The target is a Rieske domain-containing protein from Poribacteria bacterium: MSDYTTVTKTSAIREGRGKAFTINGRRIAIFNENGEFCAVDNTCPHALGSLGRGRIRNGIAVCPVHGYAYDTKTGECQTDPRLRVRTYPVIVEDEEIKVEVKSDA

The starting antibody Fv, with its heavy (HC) and light (LC) chains each numbered sequentially: VH: EVQLVESGGGLVQPGGSLRLSCAASGFNLLFFIIHWVRQAPGKGLEWVASIMAILEETSYADSVKGRFTISADTSKNTAYLQMNSLRAEDTAVYYCARQLGDAFAYWGQGTLVTVSS VL: DIQMTQSPSSLSASVGDRVTITCRASQSINDALAWYQQKPGKAPKLLIYSASSLASGVPSRFSGSRSGTDFTLTISSLQPEDFATYYCQQADYLTSTFGQGTKVEIK

Computed backbone of the complex, before any changes:
Amino acid sequence: MSDYTTVTKTSAIREGRGKAFTINGRRIAIFNENGEFCAVDNTCPHALGSLGRGRIRNGIAVCPVHGYAYDTKTGECQTDPRLRVRTYPVIVEDEEIKVEVKSDA
Amino acid sequence: EVQLVESGGGLVQPGGSLRLSCAASGFNLLFFIIHWVRQAPGKGLEWVASIMAILEETSYADSVKGRFTISADTSKNTAYLQMNSLRAEDTAVYYCARQLGDAFAYWGQGTLVTVSS
Amino acid sequence: DIQMTQSPSSLSASVGDRVTITCRASQSINDALAWYQQKPGKAPKLLIYSASSLASGVPSRFSGSRSGTDFTLTISSLQPEDFATYYCQQADYLTSTFGQGTKVEIK
Repeated sequence: MSDYTTVTKTSAIREGRGKAFTINGRRIAIFNENGEFCAVDNTCPHALGSLGRGRIRNGIAVCPVHGYAYDTKTGECQTDPRLRVRTYPVIVEDEEIKVEVKSDA
Repeated sequence: EVQLVESGGGLVQPGGSLRLSCAASGFNLLFFIIHWVRQAPGKGLEWVASIMAILEETSYADSVKGRFTISADTSKNTAYLQMNSLRAEDTAVYYCARQLGDAFAYWGQGTLVTVSS
Repeated sequence: DIQMTQSPSSLSASVGDRVTITCRASQSINDALAWYQQKPGKAPKLLIYSASSLASGVPSRFSGSRSGTDFTLTISSLQPEDFATYYCQQADYLTSTFGQGTKVEIK
């Protein structure tokens, strides 16, 4: 709890969609699926697209550039097993989305 | 090994219907964009339709909008092309292909559709 | 829709010749262009992706380049097995367009 940063309200991210944020110097995409929120690196490692501009379905975030698909629980790319994104813990308190992004020393 | 196998081609009269299948193996179709591409006899390649199954998103070439429907049954790892209101100009070999990046790296062998009275 | 204008429609060349095929996009597509080889009765085979990247298993005599919306496939020294039809292709998210094709005939 002590390492969590308040990012935005739950209402700021539409169902089935994501939005990109800068949190502790990192670009992070936060997705809303059925009122549950998850967070991953925003940059798609394939072609540097913004995952936060993409969609999510059944826990899979899809990059809008070439359709690379990432499991938002594990960060693993389902399209290319050599690729992955980092995932971040998310909690919701008082309709506020909070994300844990540990500072680099 | 990645494989795509088309089936369901044949002879059909103008105005008729036909459903093509693209059976995928060696990968989960759910997570890839699948395309149909056709080639009329002696002619070039023409993109027809695509589907991203996990998002349930589809797209169509103008020449087939309103007549063709692409779909997927992920439990069978198979994509389909339902072709209605067929015309003579729809006569072609129909390929399915899997997109990787900005290109189609894997193709099936094709299935021939002939629309003739 | 994006149109891909490919030229020439056909050419004849001798083994060992340098062959160039061009493709022009009707609008900017950045580097999102692929080249395919197709032999009679066969499915297309990917040669080049992202304008200039060589696909796995493709001989190094094949290369691709871009200048603005103009794209070039080059075969530096034509071999007998290079007799085929070549296509350029652009792909966006869920959409794609092919060039008309170039038939390469060996003299």

Nothing here is measured: structures and binding effects alike are computational predictions.

HC I54 contacts target R57 and I60, while LC Y93 rests on target P64 and G67. Do HC I54L and LC Y93F make the binder less effective? Yes, predicted binding weakens. Both replacements keep those partners, and LC F93 adds a backbone hydrogen bond to target V65. The cost may lie elsewhere, as HC F31 loses its packing against target A69, and HC E57 against target R55.

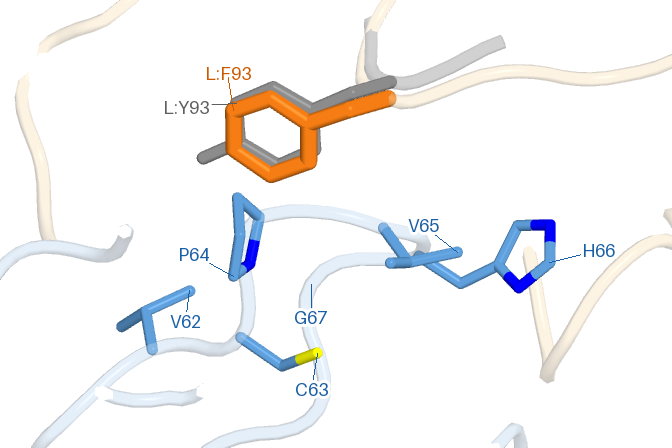
LC Y93F beside target V62 through G67, with the old side chain gray, the new one orange and the target blue. Here and below, any dashes link polar atoms that lie close in one sampled model; the description keeps to bonds found in a majority of the models.

HC M52 and HC L55 both lean on target V62, the latter also on R55. Can the HC M52N, HC L55Y mutant out-bind the running best, still the starting design? No, it is predicted to fall far short. No reliable pose emerges; perhaps a polar amide and a bulky ring together fit poorly around the valine.

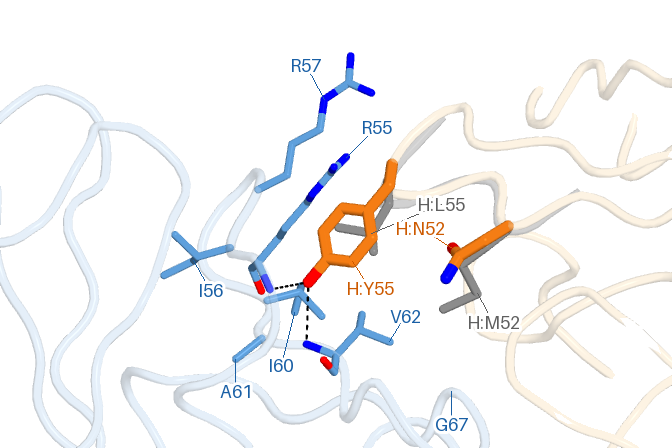
HC M52N and HC L55Y near target R55, I60 and V62.

HC G101 hydrogen-bonds through its backbone to target Y68. Is HC G101D, paired with LC Y93F over target P64 and G67, worth synthesizing on the strength of its predicted binding? No, it is expected to bind worse. The aspartate trades Y68 for hydrogen bonds to target H46 and H66, and the phenylalanine keeps only G67. Either change could be responsible.

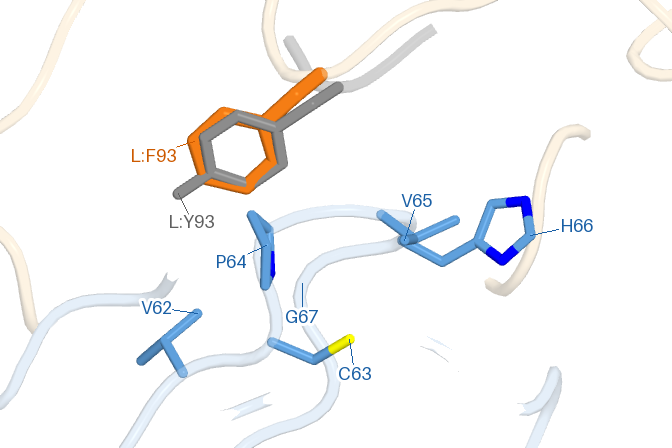
LC Y93F with target V62 through G67.

Back at the pair covering target V62, what is the net effect of HC M52W with HC L55M? A large predicted loss in binding. There is no trustworthy pose to inspect, but both replacements are hydrophobic, suggesting that shape matters here as well as greasiness.

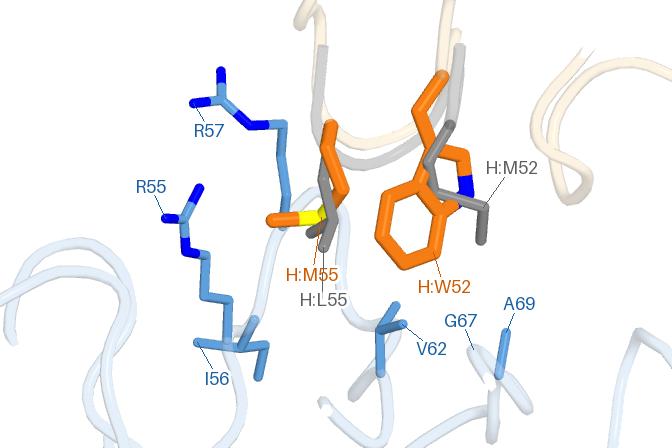
HC M52W and HC L55M near target R55, V62 and G67.

HC E56 lies against target R57 and forms a salt bridge with it. If we introduce HC E56D, what happens? Predicted binding stays put, and the glutamate is kept. The shorter aspartate only grazes R57, but a new backbone hydrogen bond from HC A53 to that arginine may compensate.

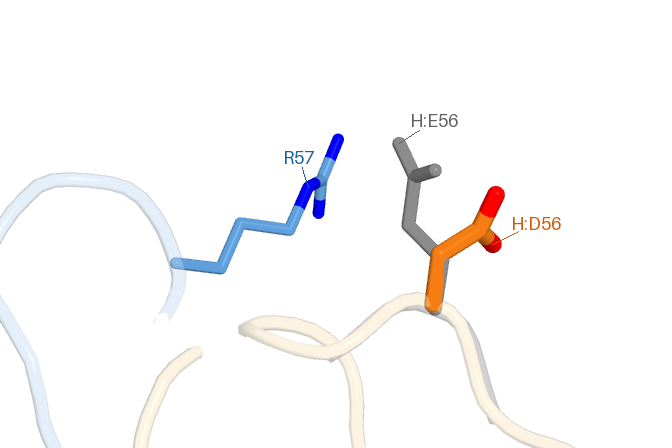
HC E56D beside target R57.

Does HC G101V, at the glycine whose backbone bonds to target Y68, render the binder less effective? Yes, according to the prediction. Valine presses on target H46, but the Y68 bond is gone. A branched side chain may disfavor a loop shape that glycine adopts easily.

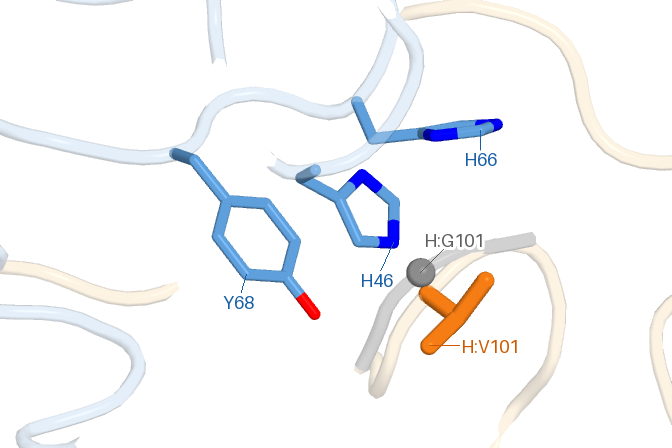
HC G101V with target H46, H66 and Y68.

HC I54 sits on target I60 and bonds through its backbone to R57, while HC L100 meets target Y68. Can HC I54D with HC L100H out-bind the running best? No, computed binding falls far short. The pose is uncertain, though making both hydrophobic contacts more polar is a plausible cause.

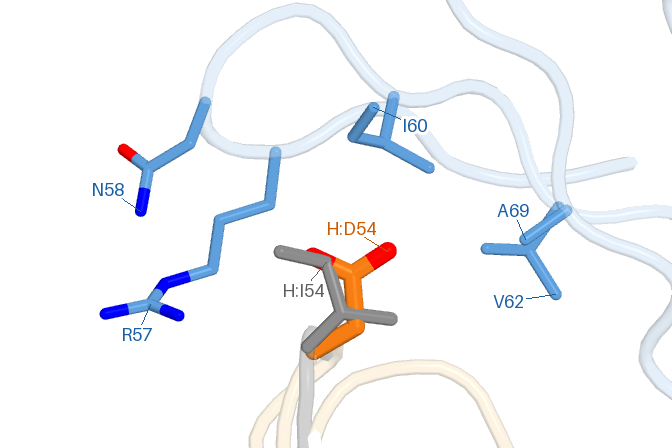
HC I54D, laid onto the earlier design's pose, near target R57, I60 and V62.

Is HC L100F, replacing the leucine against target Y68, worth making if the goal is higher predicted affinity? Probably not; computed binding looks unchanged, so leucine stays. The ring merely brushes target Y68, T79 and D80, and its extra bulk apparently buys no closer fit.

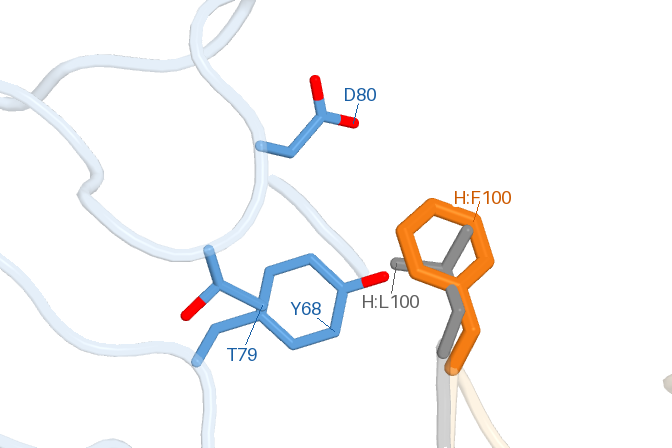
HC L100F with target Y68, T79 and D80.

HC E57 packs and forms a salt bridge with target R55, and HC G101 bonds to target Y68. What is the net effect of HC E57D plus HC G101D? A net loss in modelled binding. HC D57 keeps the salt bridge without the packing, and HC D101 bonds to target H46 in place of Y68. Either lost contact could matter.

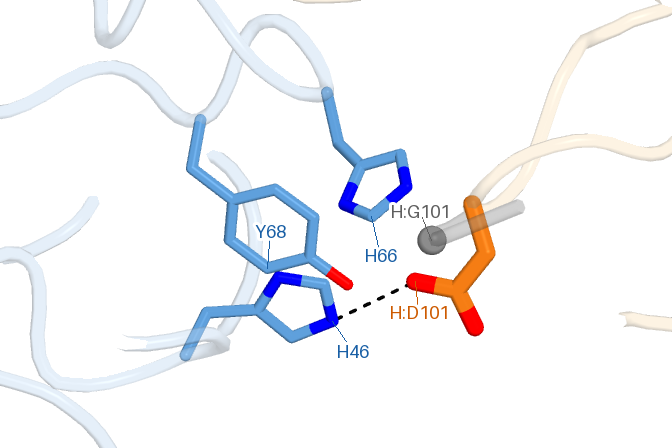
HC G101D near target H46, H66 and Y68.

Beside the HC G101 bond to target Y68, HC D102 rests on target H66. Suppose we introduce HC G101R and HC D102A: what happens? Predicted binding holds level, and neither is kept. Arginine lies against target H46, perhaps offsetting the lost Y68 bond and alanine's faint contact with H66.

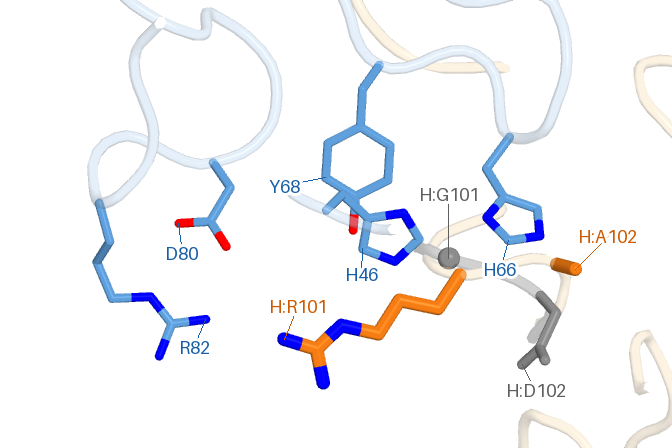
HC G101R and HC D102A with target H46, H66, Y68, D80 and R82.

HC L30 has no steady target partner, and HC I33 only skims target H66 and G67. Do HC L30Q and HC I33L make the binder less effective? No, it is predicted to be more effective, and both enter the running best. Their own contacts are unchanged and do not explain the gain. HC L55 now also reaches target I56, so the effect may be indirect, through loop positioning.

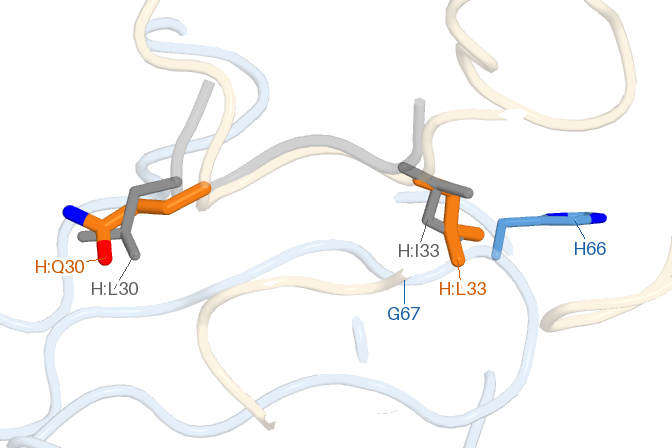
HC L30Q and HC I33L with target H66 and G67.

LC A32, in the first light-chain loop, makes no lasting contact with the target. Can the LC A32D mutant out-bind the running best? Yes, it is predicted to, and the change is carried forward. Aspartate hydrogen-bonds to target H66, likely supplying a polar partner that alanine's methyl group cannot.

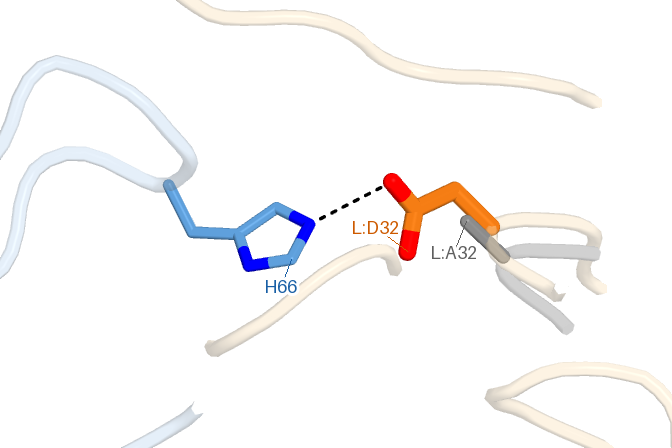
LC A32D beside target H66.

HC L55 now spans target R55, I56 and V62, while LC A91 grazes target H66. Is HC L55I with LC A91D worth synthesizing? No, it is expected to bind far worse. Isoleucine keeps V62 but exchanges R55 and I56 for R57, the aspartate finds no steady partner, and HC F31 loses target A69. Altered branching, an unpaired charge or both may be to blame.

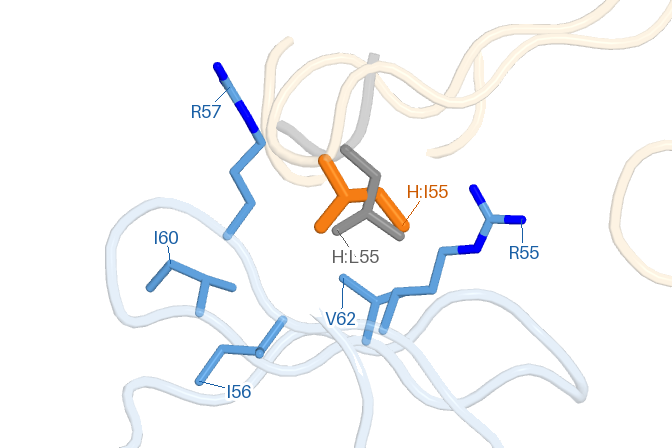
HC L55I with target R55, I56, R57, I60 and V62.

LC Y93 now covers target V62 as well as P64 and G67. What is the net effect of LC Y93F with HC L55A, which trims the leucine on target R55, I56 and V62? A large computed loss in binding. Phenylalanine retains the ring's contacts and adds packing and a backbone bond with target V65, while alanine scarcely reaches V62. The missing leucine is the likelier cause, though this mutant does not isolate it.

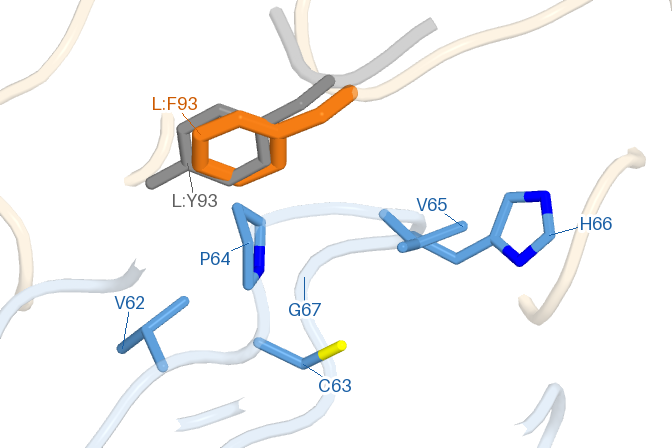
LC Y93F alongside target V62 through G67.

HC A105 has no stable target contact, and LC D92 only brushes target V65. If we introduce HC A105D and LC D92S, what happens? Predicted binding increases, and both join the running best. HC D105 still lacks a target partner and LC S92 still just brushes V65, so the contacts leave this gain unexplained.

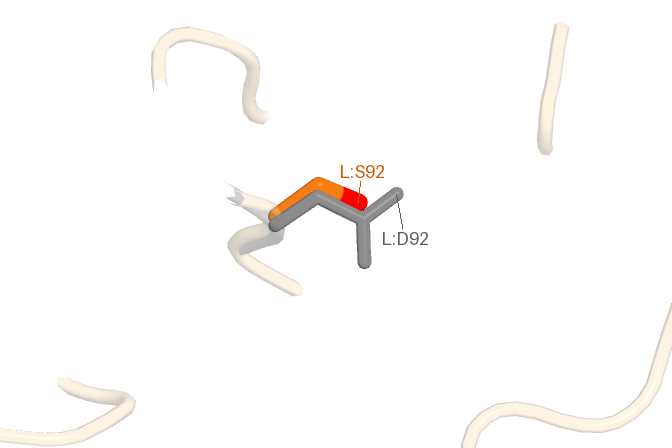
LC D92S, with no target residue close enough to draw.

Does LC S92F, enlarging that serine at the edge of target V65, render the binder less effective? No, it is about equally effective in the prediction, and serine stays. Even the ring hardly meets V65, suggesting there is little packing to gain here.

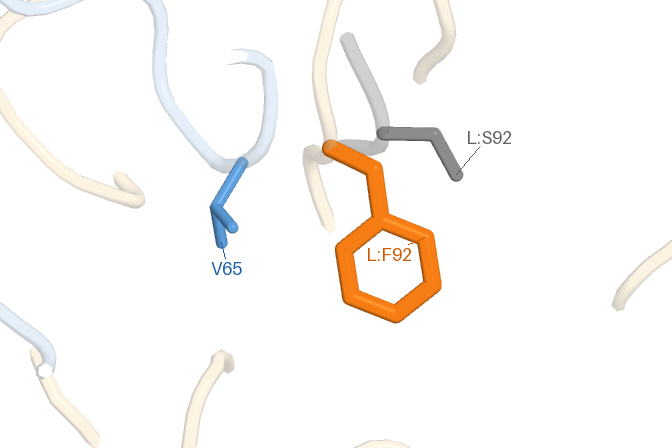
LC S92F near target V65.

HC L33 skims target H66 and G67, and HC E56 pairs its charge with target R57. Can HC L33H with HC E56Y out-bind the running best? No, its predicted binding falls short. Histidine makes the same light contacts, while tyrosine packs against R57 and hydrogen-bonds to it. Losing the salt bridge may hurt, although HC E56D tolerates that loss; HC L55 also slips off target I56.

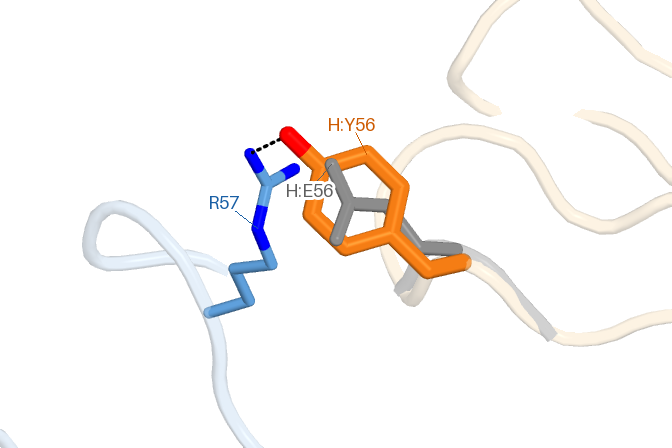
HC E56Y beside target R57.

Is HC G101D worth making by itself, at the glycine bonded to target Y68? No, it is predicted to bind worse. The backbone bond survives this time, and aspartate adds hydrogen bonds to target H46 and H66, so lost contacts are no explanation. Stripping water from the carboxylate, or placing it beside HC D102, may cost more than those bonds return.

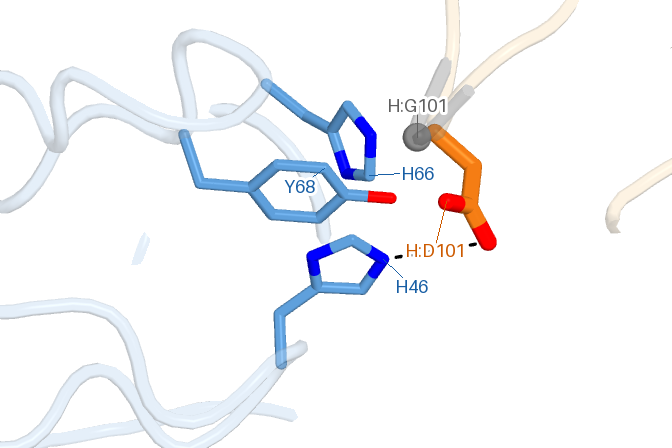
HC G101D among target H46, H66 and Y68.

The best design overall carries HC L30Q, HC I33L, HC A105D, LC A32D and LC D92S, and has a confidently modelled interface. It is predicted to bind far better than the start: VH: EVQLVESGGGLVQPGGSLRLSCAASGFNLQFFLIHWVRQAPGKGLEWVASIMAILEETSYADSVKGRFTISADTSKNTAYLQMNSLRAEDTAVYYCARQLGDAFDYWGQGTLVTVSS VL: DIQMTQSPSSLSASVGDRVTITCRASQSINDDLAWYQQKPGKAPKLLIYSASSLASGVPSRFSGSRSGTDFTLTISSLQPEDFATYYCQQASYLTSTFGQGTKVEIK

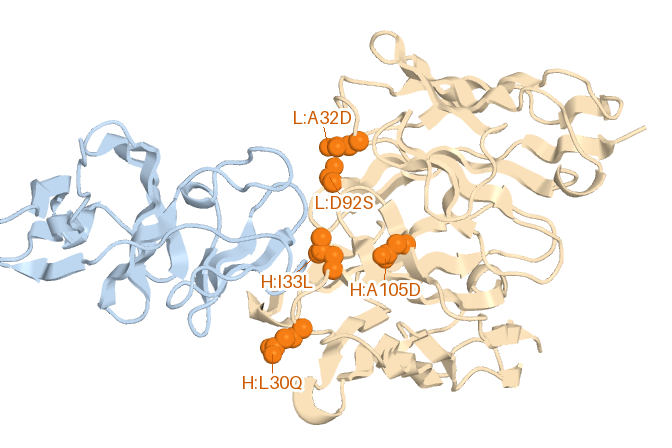
The final complex, with the target pale blue, the binder pale orange and the changed side chains as orange spheres.

So what does this target want from a binder? The predictions favor well-fitted hydrophobic side chains on its strands: HC M52 and HC L55 around target V62, HC I54 on target I60, and leucine or phenylalanine at HC 100 by target Y68. Aromatic rings extend that surface, with HC F31 on target I60, A69 and Q78, HC F32 on target T79, and LC Y93 on target V62, P64 and G67. Acids at HC 56 and HC 57 face target R57 and R55, and the backbone of HC G101 bonds to target Y68.

The predicted gains come from the margins of this interface. Aspartate at LC 32, bonding to target H66, helps by itself, while HC Q30 with HC L33, and HC D105 with LC S92, are supported only as pairs. The predictions argue against aspartate or valine at HC 101 and against disturbing HC M52, HC I54 or HC L55, although those three positions change only in double mutants. Above all, they caution against assuming that an added hydrogen bond means stronger predicted binding.